The antibody Fv covered a surface of primosomal replication protein N made of β-strands and their adjoining loops, where small hydrophobic patches lay among arginines and acidic side chains.

Target sequence: MNRVQLRLLLSEVQPLRYTPAGLSVLDLVLRHQSEVIEAAHPRQLDFELEARAIGEVAEALSRLELGSFIEVEGFLNSTRKDSRRLILHIQRFTVVASNSIIV

Starting Fv: VH: QVQLVESGPALVKPTQTLTLTCSFSGFSLSTAAVTPSWIRQPPGKALEWLALIYWKDNAAYSSSLKTRLTISKDTSKSQVVLTMTNMDPVDTATYYCARAVFDYEDGYYYFDLWGRGTLVTVSS VL: QPVLTQPPSASGTPGQRVTISCSGSSSIIDYRGVSWYQQVPGTAPKLLIYGDDDRASGVPDRFSGSKSATSASLAISGLQSEDEADYYCAAYGFRGTYGYVFGGGTKLTVL

Modelled complex:
Amino acid sequence: MNRVQLRLLLSEVQPLRYTPAGLSVLDLVLRHQSEVIEAAHPRQLDFELEARAIGEVAEALSRLELGSFIEVEGFLNSTRKDSRRLILHIQRFTVVASNSIIV
Amino acid sequence: QVQLVESGPALVKPTQTLTLTCSFSGFSLSTAAVTPSWIRQPPGKALEWLALIYWKDNAAYSSSLKTRLTISKDTSKSQVVLTMTNMDPVDTATYYCARAVFDYEDGYYYFDLWGRGTLVTVSS
Amino acid sequence: QPVLTQPPSASGTPGQRVTISCSGSSSIIDYRGVSWYQQVPGTAPKLLIYGDDDRASGVPDRFSGSKSATSASLAISGLQSEDEADYYCAAYGFRGTYGYVFGGGTKLTVL
């Protein structure tokens, strides 16, 4: 099982690129902020994450404005063979209105 | 059988616009398999990437030179054209046409085919 | 800003093994793979190695590549007089810059 679900801020987007077969590819940087409980202690999370999308998902993401909030589903893989750097492959997303904080 | 050949002026005066043409043979410019690119090399100096154009006509440019560069293609003539405005003696270089490869599966990016290059001298 | 650093020169005698290094940040070296180009003076560059260690078609197996997180190396075994050339590493970088970056080149002399 390799499934990741995150609510993320669209921080950086590279221009669309294409494979020789014509497949759209988009590289992005996304930002995550949340609070979780770990070992009975509240912990603030704030980190950046490299992401990639292909095909129709890439094209749709390329039309979003920076600073958009999205909820994504995808999987983790290395950036390339034999690398320890991870990248999130986005398989689908939805645009969310805001990251409401009602506690 | 696949070839790239650069053509254009050998001499350009300062402030003039340079226009270079890359002619492709052995394949069509209307396929995604071809990503024409331009790279230059000043005499005795390192290679510098300039621009590329995808089969859907979107382009990418060197960030330091993007305001001076335009790349376009004419599929009916099997040609790719680079225009560089406001030439200066520091732009004297050999200009190469090349084919870029982007291997999505392994994530590699490299230039597997190069033209012979054309020397452009910018001098009054 | 990503920078690929190579020694300006290297030398060896016929039959020896020579290595040429290429250093940079992991965001360049460990991102889209490192490629190596050979340029004989007065000619166009020729692809030798792509994806860190894959040989281009027609390149002898005495040319090999390797990498770590911040460094790549080109090795030439059984050095021959025709190997005298300039050698460039190159890579595509994402963070801090975009586009293709070449190293400064290494002039290899065969003594």
């Amino acid at each position: 099982m390799n499934r990741v679900q995150l609510r993320l801020l669209l921080s950086e987007v590279q221009p669309l690129r294409y494979t020789p077969a014509g497949l759209s590819v988009l590289d992005l940087v996304l930002r995550h902020q949340s609070e979780v409980i770990e070992a009975a202690h509240p912990r603030q999370l704030d980190f950046e994450l490299e992401a990639r999308a292909i095909g129709e998902v890439a094209e749709a993401l390329s039309r979003l404005e920076l600073g958009s909030f999205i909820e994504v589903e995808g999987f983790l893989n290395s950036t390339r063979k034999d690398s320890r750097r991870l990248i999130l492959h986005i398989q689908r997303f939805t645009v969310v209105a805001s990251n409401s904080i009602i506690v | 059988q696949v070839q790239l050949v650069e053509s254009g002026p050998a001499l350009v005066k300062p402030t003039q616009t340079l226009t270079l043409t890359c002619s492709f043979s052995g394949f069509s410019l209307s396929t995604a398999a071809v990503t024409p690119s331009w790279i230059r090399q000043p005499p005795g100096k390192a290679l510098e990437w300039l621009a590329l154009i995808y089969w859907k006509d979107n382009a990418a440019y060197s960030s330091s030179l993007k305001t001076r560069l335009t790349i376009s293609k004419d599929t009916s003539k099997s040609q790719v054209v680079l225009t560089m405005t406001n030439m200066d003696p520091v732009d004297t270089a050999t200009y190469y046409c090349a084919r870029a490869v982007f291997d999505y599966e392994d994530g590699y990016y490299y230039f597997d085919l190069w033209g012979r290059g054309t020397l452009v001298t910018v001098s009054s | 800003q990503p920078v690929l650093t190579q020694p300006p020169s290297a030398s060896g005698t016929p039959g020896q093994r020579v290595t040429i290094s290429c250093s940079g940040s992991s965001s360049i070296i460990d991102y889209r793979g490192v490629s190596w180009y050979q340029q004989v003076p007065g000619t166009a560059p020729k692809l030798l190695i792509y994806g860190d260690d894959d040989r281009a078609s027609g390149v002898p197996d005495r040319f090999s590549g390797s990498k770590s997180a911040t460094s790549a190396s080109l090795a030439i075994s059984g050095l021959q007089s025709e190997d005298e050339a300039d050698y460039y590493c190159a890579a595509y970088g994402f963070r801090g810059t975009y586009g293709y970056v070449f190293g400064g080149g290494t002039k290899l002399t065969v003594l």

All structures and outcomes here were computed, and no affinity measurement supports them. Numbering is sequential along each chain, and residues without a heavy-chain or light-chain label belong to the target.

At the outset, the heavy chain covered Arg17 through Pro20, Gly22, Val25 and Ile54. The light chain met an acidic stretch (Glu12, Asp27, Glu48) and the basic loop bearing Arg80 and Arg85. Each variant was made from, and compared with, the incumbent, the best design up to that point.

## Variant 1: two tyrosines

Heavy-chain Trp55→Tyr + Gly107→Tyr outperformed the starting design in silico and became the incumbent. Where glycine had made no lasting contact, heavy-chain Tyr107 lay against Thr19, Val25 and Ile54, and its backbone hydrogen-bonded to Arg17. Heavy-chain Tyr55 gave up the tryptophan's contact with Gly22 and only grazed Pro20. Covering the hydrophobic patch seemed the likelier benefit, although neither mutation was tested alone.

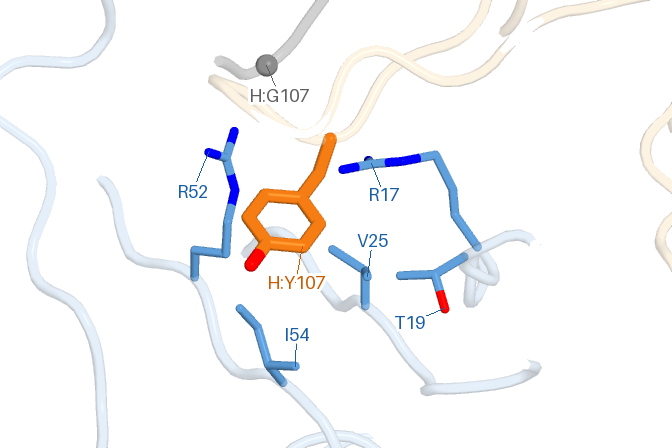
Heavy-chain Gly107→Tyr, with the old residue gray, the new one orange, and target Arg17, Thr19, Val25, Arg52 and Ile54 blue. Each close-up shows one of several predicted models, with close polar atoms joined by dashes; only those that persist from model to model count as bonds in the text.

## Variant 2: CDR-H2

Predicted affinity was far lower with heavy-chain Tyr54→Glu + Lys56→Leu. The tyrosine had rested on Arg17 and Tyr18, while the lysine had touched Tyr18 and hydrogen-bonded to the Gly22 backbone. The variant could not be placed reliably, so the loss of these contacts was only a plausible cause.

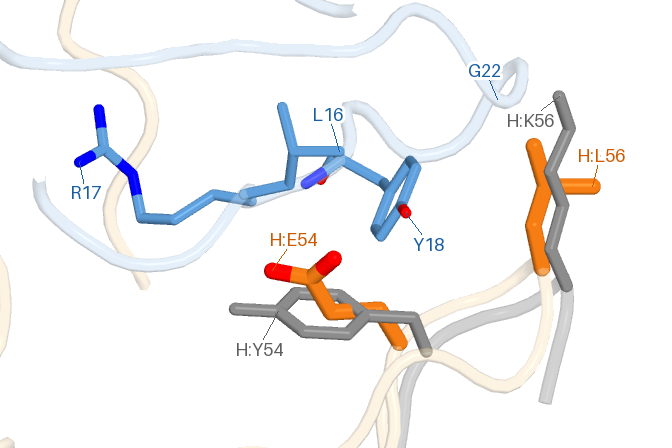
Heavy-chain Tyr54→Glu + Lys56→Leu, laid onto the earlier pose beside Leu16, Arg17, Tyr18 and Gly22.

## Variant 3: proline and glutamate

Heavy-chain Ala32→Pro + Tyr109→Glu raised predicted affinity, and both mutations were carried forward. The proline kept the alanine's contact with Pro20 and also reached Gly22. The glutamate replaced a hydrogen bond to the Tyr18 backbone with a salt bridge to Arg17. A stiffer loop and a countercharge for that arginine could each have contributed.

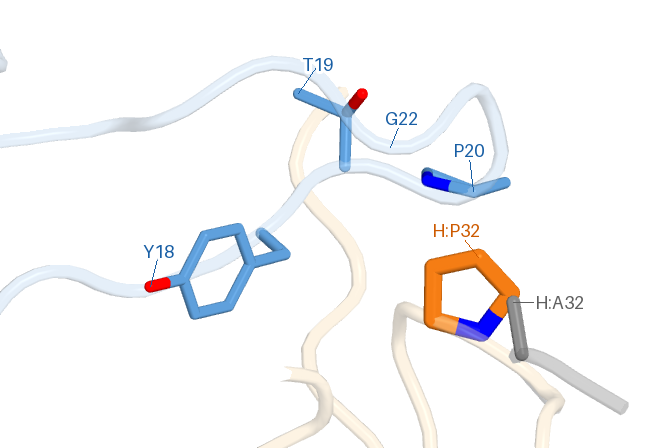
Heavy-chain Ala32→Pro near Tyr18, Thr19, Pro20 and Gly22, with the old binder laid onto the new pose.

## Variant 4: a methyl and a hydroxyl

Heavy-chain Thr31→Ser + light-chain Tyr31→Phe underperformed the incumbent in silico. The heavy-chain position made no persistent contact in either form. Light-chain Phe31 still leaned on Asp27 but lacked the hydroxyl that had hydrogen-bonded to it, and the backbone bond to Arg80 also disappeared. That made the light-chain mutation the stronger suspect.

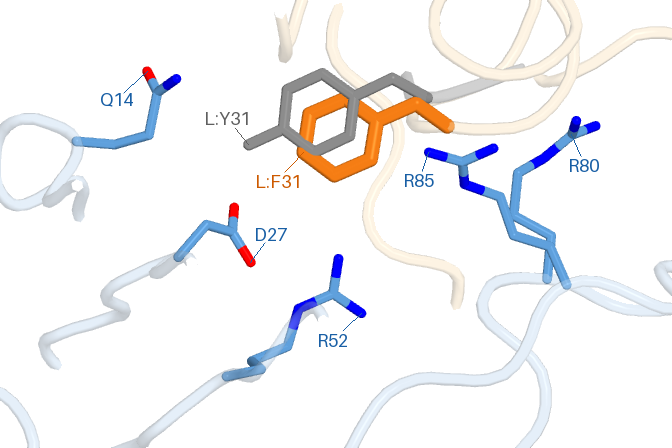
Light-chain Tyr31→Phe among Gln14, Asp27, Arg52, Arg80 and Arg85.

## Variant 5: CDR-H1 and CDR-L1

The pairing heavy-chain Pro32→Ala + light-chain Tyr31→Phe was expected to hurt binding. The alanine no longer reached Gly22. The phenylalanine fitted against Asp27, Thr79 and Ile87 but again lost both hydrogen bonds. Two setbacks sharing this mutation suggested a preference for tyrosine, without separating its cost from that of removing the proline.

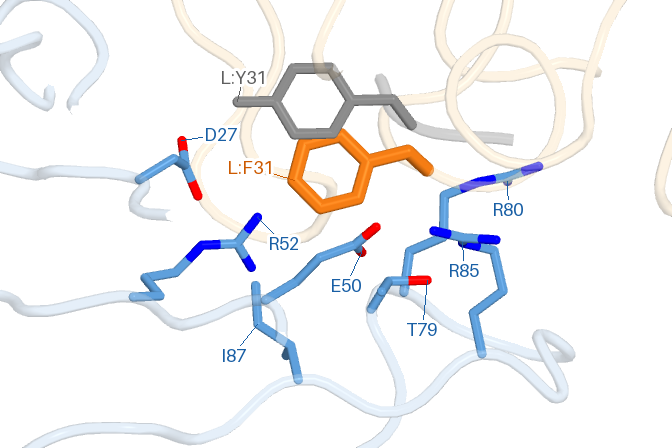
Light-chain Tyr31→Phe with surrounding residues including Asp27, Thr79, Arg80 and Ile87.

## Variant 6: the tip of CDR-L3

Light-chain Phe94→Tyr + Arg95→Tyr left predicted affinity about level, and the incumbent stayed. Neither tyrosine held on to the target, so packing around Val29 and a salt bridge to Glu48 were lost. New hydrogen bonds, from light-chain Tyr92 to Gln14 and light-chain Tyr98 to Glu12, may have compensated.

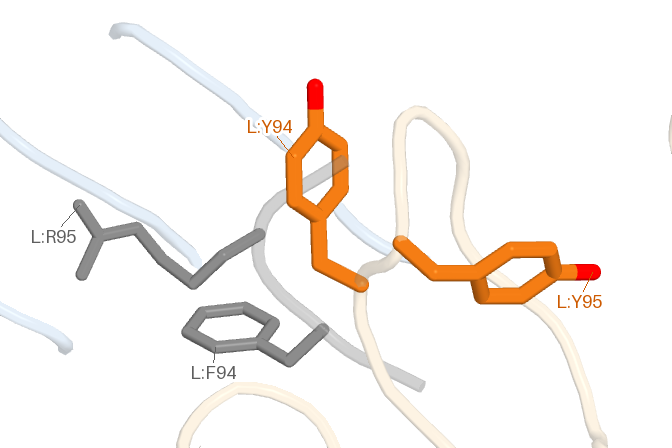
Light-chain Phe94→Tyr + Arg95→Tyr, with the old binder laid onto the new pose and no target residue near enough to draw.

## Variant 7: two CDR-L1 charges

With light-chain Asp30→Leu + Arg32→Gln, the design roughly matched the incumbent in silico and was not kept. The leucine forfeited a salt bridge to Arg80. The glutamine removed a positive charge from beside Arg17, but exchanged a salt bridge to Asp27 for a hydrogen bond. Relief from repulsion may have offset the two lost ion pairs.

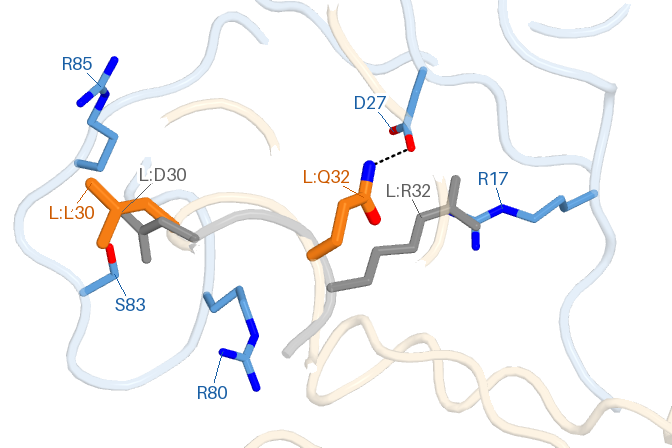
Light-chain Asp30→Leu + Arg32→Gln beside Arg17, Asp27, Arg80, Ser83 and Arg85.

## Variant 8: CDR-H2 and CDR-L2

Heavy-chain Tyr55→Ser + light-chain Asp52→Asn lowered predicted affinity. The tyrosine had by now settled against Tyr18, a contact the short serine did not keep. The aspartate had formed a salt bridge with Arg80, which the neutral asparagine merely brushed. Either loss could have explained the result.

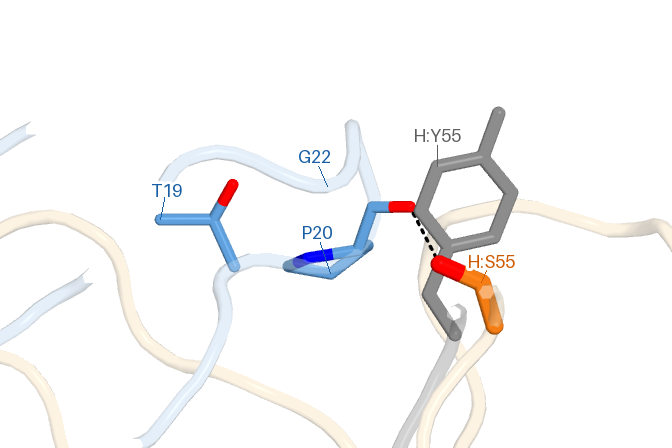
Heavy-chain Tyr55→Ser near Thr19, Pro20 and Gly22, with the old binder laid onto the new pose.

## Variant 9: arginine in CDR-L3

On its own, light-chain Tyr92→Arg underperformed in silico. The tyrosine had only skimmed Gln14 and Pro15, whereas the arginine brought its charge close to Arg17. Light-chain Tyr31 also lost its packing against Asp27. Repulsion was the simplest reading, since light-chain Arg32 already lay next to Arg17.

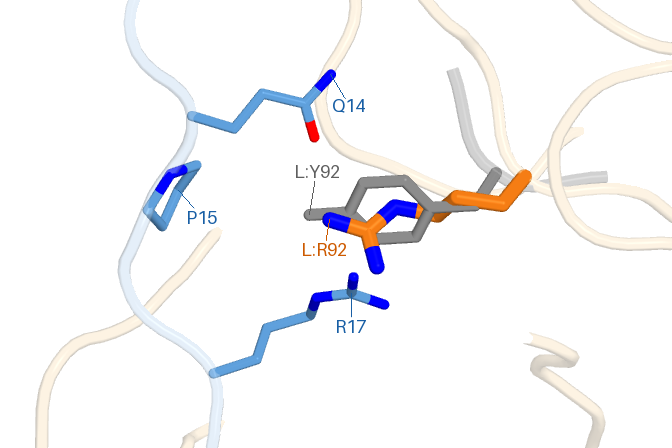
Light-chain Tyr92→Arg beside Gln14, Pro15 and Arg17.

## Variant 10: isoleucine in CDR-H3

Predicted affinity fell with heavy-chain Phe102→Ile. The ring had spanned Arg17, Tyr18 and Val25, but the isoleucine touched only Arg17, and heavy-chain Tyr104 came away from Val25 and Ile54. Hydrophobicity alone was apparently insufficient; the ring's reach may also have helped position its neighbour.

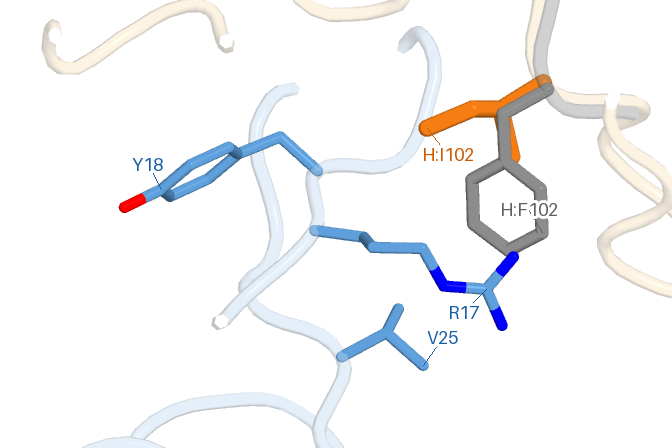
Heavy-chain Phe102→Ile with Arg17, Tyr18 and Val25.

## Variant 11: serine and glutamine

Heavy-chain Asn58→Ser + light-chain Gly33→Gln was expected to hurt. The serine preserved the asparagine's hydrogen bond to the Leu16 backbone but not the one to Tyr18. The glutamine pressed against Arg80, while nearby light-chain Tyr31 shifted from Asp27 toward Glu50, Thr79 and Arg85. The cost could have arisen in either chain.

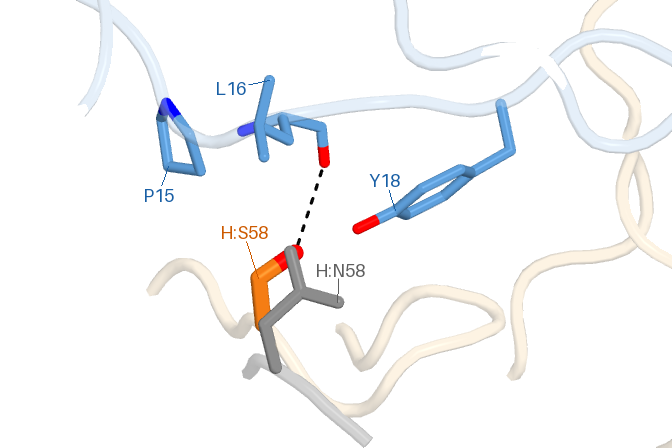
Heavy-chain Asn58→Ser near Pro15, Leu16 and Tyr18.

## Variant 12: leucine in CDR-L1

Light-chain Gly33→Leu underperformed by a wide margin in silico. The glycine had sat just within reach of Arg80, and the leucine found no stable partner. Heavy-chain contacts with Pro15, Leu16 and Val25 were lost as others formed at Pro20. Local contacts did not explain so large a drop, though added bulk may have disturbed how the loops sat together.

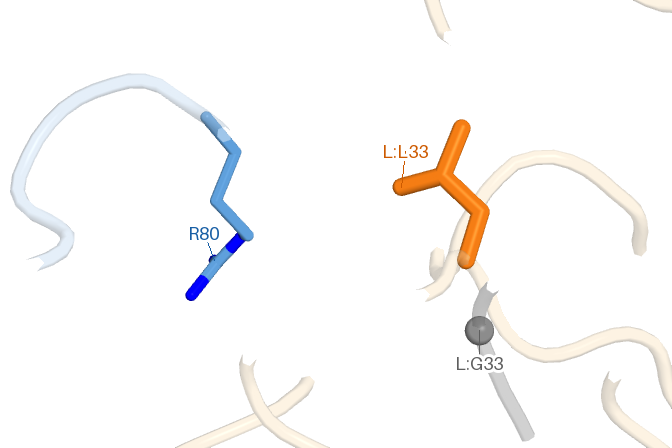
Light-chain Gly33→Leu beside Arg80.

## Variant 13: tyrosine in CDR-L1

Predicted affinity was higher with light-chain Arg32→Tyr, which became the incumbent. The arginine had paired with Asp27 at the price of sitting near Arg17. The neutral tyrosine lay against both and hydrogen-bonded to Asp27, and heavy-chain Asp106 and Tyr107 gained backbone bonds to Arg80. Glutamine had also removed the charge in variant 7, alongside another mutation and without net gain, so the ring's packing probably mattered too.

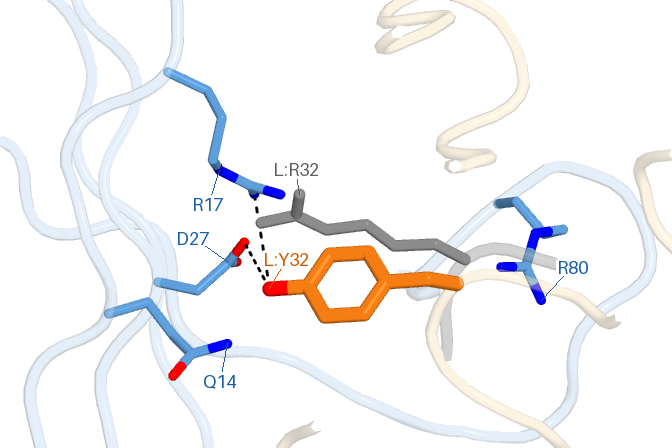
Light-chain Arg32→Tyr among Gln14, Arg17, Asp27 and Arg80.

## Variant 14: two arginines

Heavy-chain Tyr104→Arg + light-chain Ser26→Arg underperformed the new incumbent in silico. Heavy-chain Arg104 touched Pro20 and left the patch of Thr19, Val25 and Ile54 that the tyrosine had covered. Light-chain Arg26 put a like charge beside Arg85, which the serine had scarcely contacted. Lost packing and added repulsion were both credible causes.

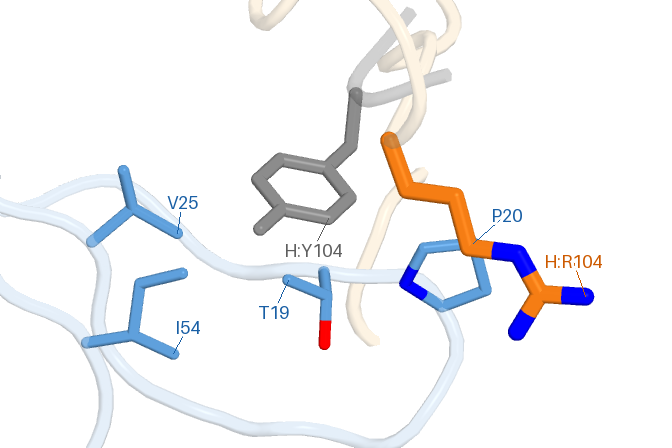
Heavy-chain Tyr104→Arg with Thr19, Pro20, Val25 and Ile54.

## Variant 15: methionine and alanine

Heavy-chain Asn58→Met + light-chain Arg95→Ala sharply lowered predicted affinity. The methionine lost both hydrogen bonds, to Leu16 and Tyr18. The alanine surrendered packing on Val29 and salt bridges to Glu48 and Glu50, and three backbone bonds to Arg80 vanished elsewhere. Variant 6 had tolerated replacing this arginine in an earlier background, so its loss could not simply be assumed to explain the drop.

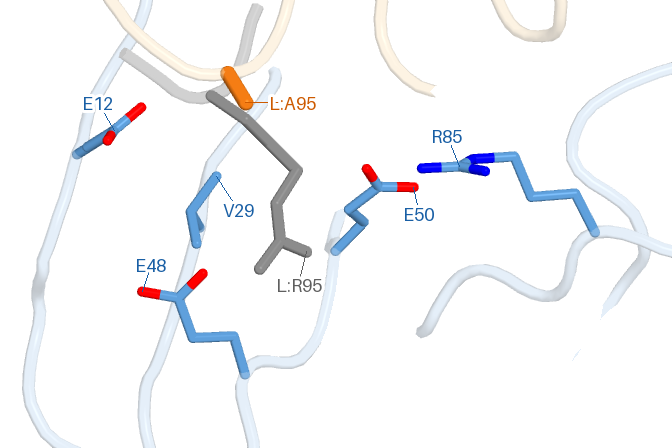
Light-chain Arg95→Ala near Glu12, Val29, Glu48, Glu50 and Arg85.

## Variant 16: two CDR-H3 rings

Heavy-chain Tyr104→Ile + Tyr107→His was expected to hurt greatly. The isoleucine retained contact with Thr19, Val25 and Ile54. Heavy-chain Tyr107 had by this stage been hydrogen-bonding to Arg17, Asp27 and Arg52; the shorter histidine kept only Arg52 of these, left Val25 and lay against Thr79 and Arg80. Breaking that network seemed the likelier cause, though the mutations were not separated.

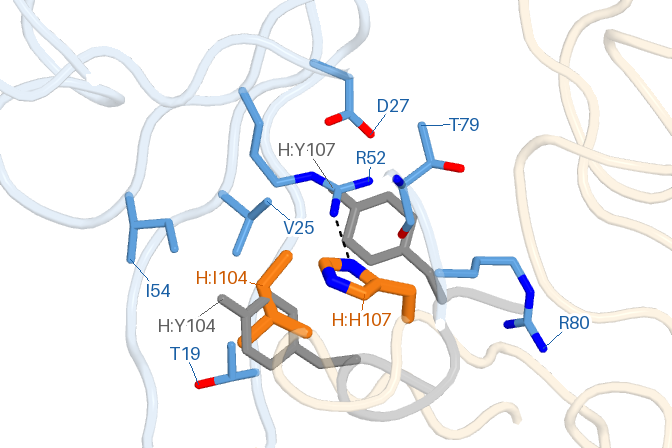
Heavy-chain Tyr104→Ile + Tyr107→His with Thr19, Val25, Asp27, Arg52, Ile54, Thr79 and Arg80.

## The best design and what the target favored

Variant 13 was the best overall and far outperformed the starting design in silico, with a confidently modelled interface. It carried heavy-chain Ala32→Pro + Trp55→Tyr + Gly107→Tyr + Tyr109→Glu and light-chain Arg32→Tyr.

Final Fv: VH: QVQLVESGPALVKPTQTLTLTCSFSGFSLSTPAVTPSWIRQPPGKALEWLALIYYKDNAAYSSSLKTRLTISKDTSKSQVVLTMTNMDPVDTATYYCARAVFDYEDYYEYFDLWGRGTLVTVSS VL: QPVLTQPPSASGTPGQRVTISCSGSSSIIDYYGVSWYQQVPGTAPKLLIYGDDDRASGVPDRFSGSKSATSASLAISGLQSEDEADYYCAAYGFRGTYGYVFGGGTKLTVL

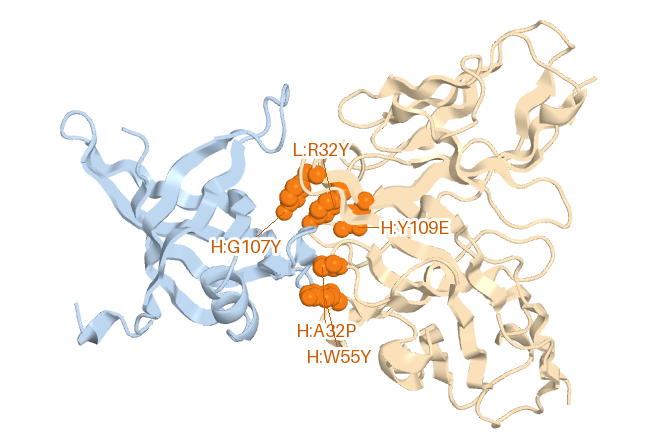
The final complex, with the target pale blue, the binder pale orange and side chains that differ from the start as orange spheres.

The predictions favored aromatic side chains across the centre of the site. Heavy-chain Phe102, Tyr104 and Tyr107 covered Val25 and its surroundings. Around Asp27, heavy-chain Tyr107 and light-chain Tyr31 and Tyr32 combined packing with hydrogen bonding. Arg17 was best met by neutral rings and an acid, heavy-chain Glu109.

Along the stretch from Pro15 to Gly22, the preferred set was a compact heavy-chain Pro32, aromatic heavy-chain Tyr54 and Tyr55, the long heavy-chain Lys56 and the hydrogen-bonding amide of heavy-chain Asn58, though all that evidence came from paired mutations. Light-chain Phe94 and Arg95 suited Val29 and the nearby glutamates, but appeared more replaceable.

The changes to avoid, by these predictions, were positive charge beside Arg17 and possibly Arg85, bulk in place of light-chain Gly33, and smaller or charged substitutes for the central rings.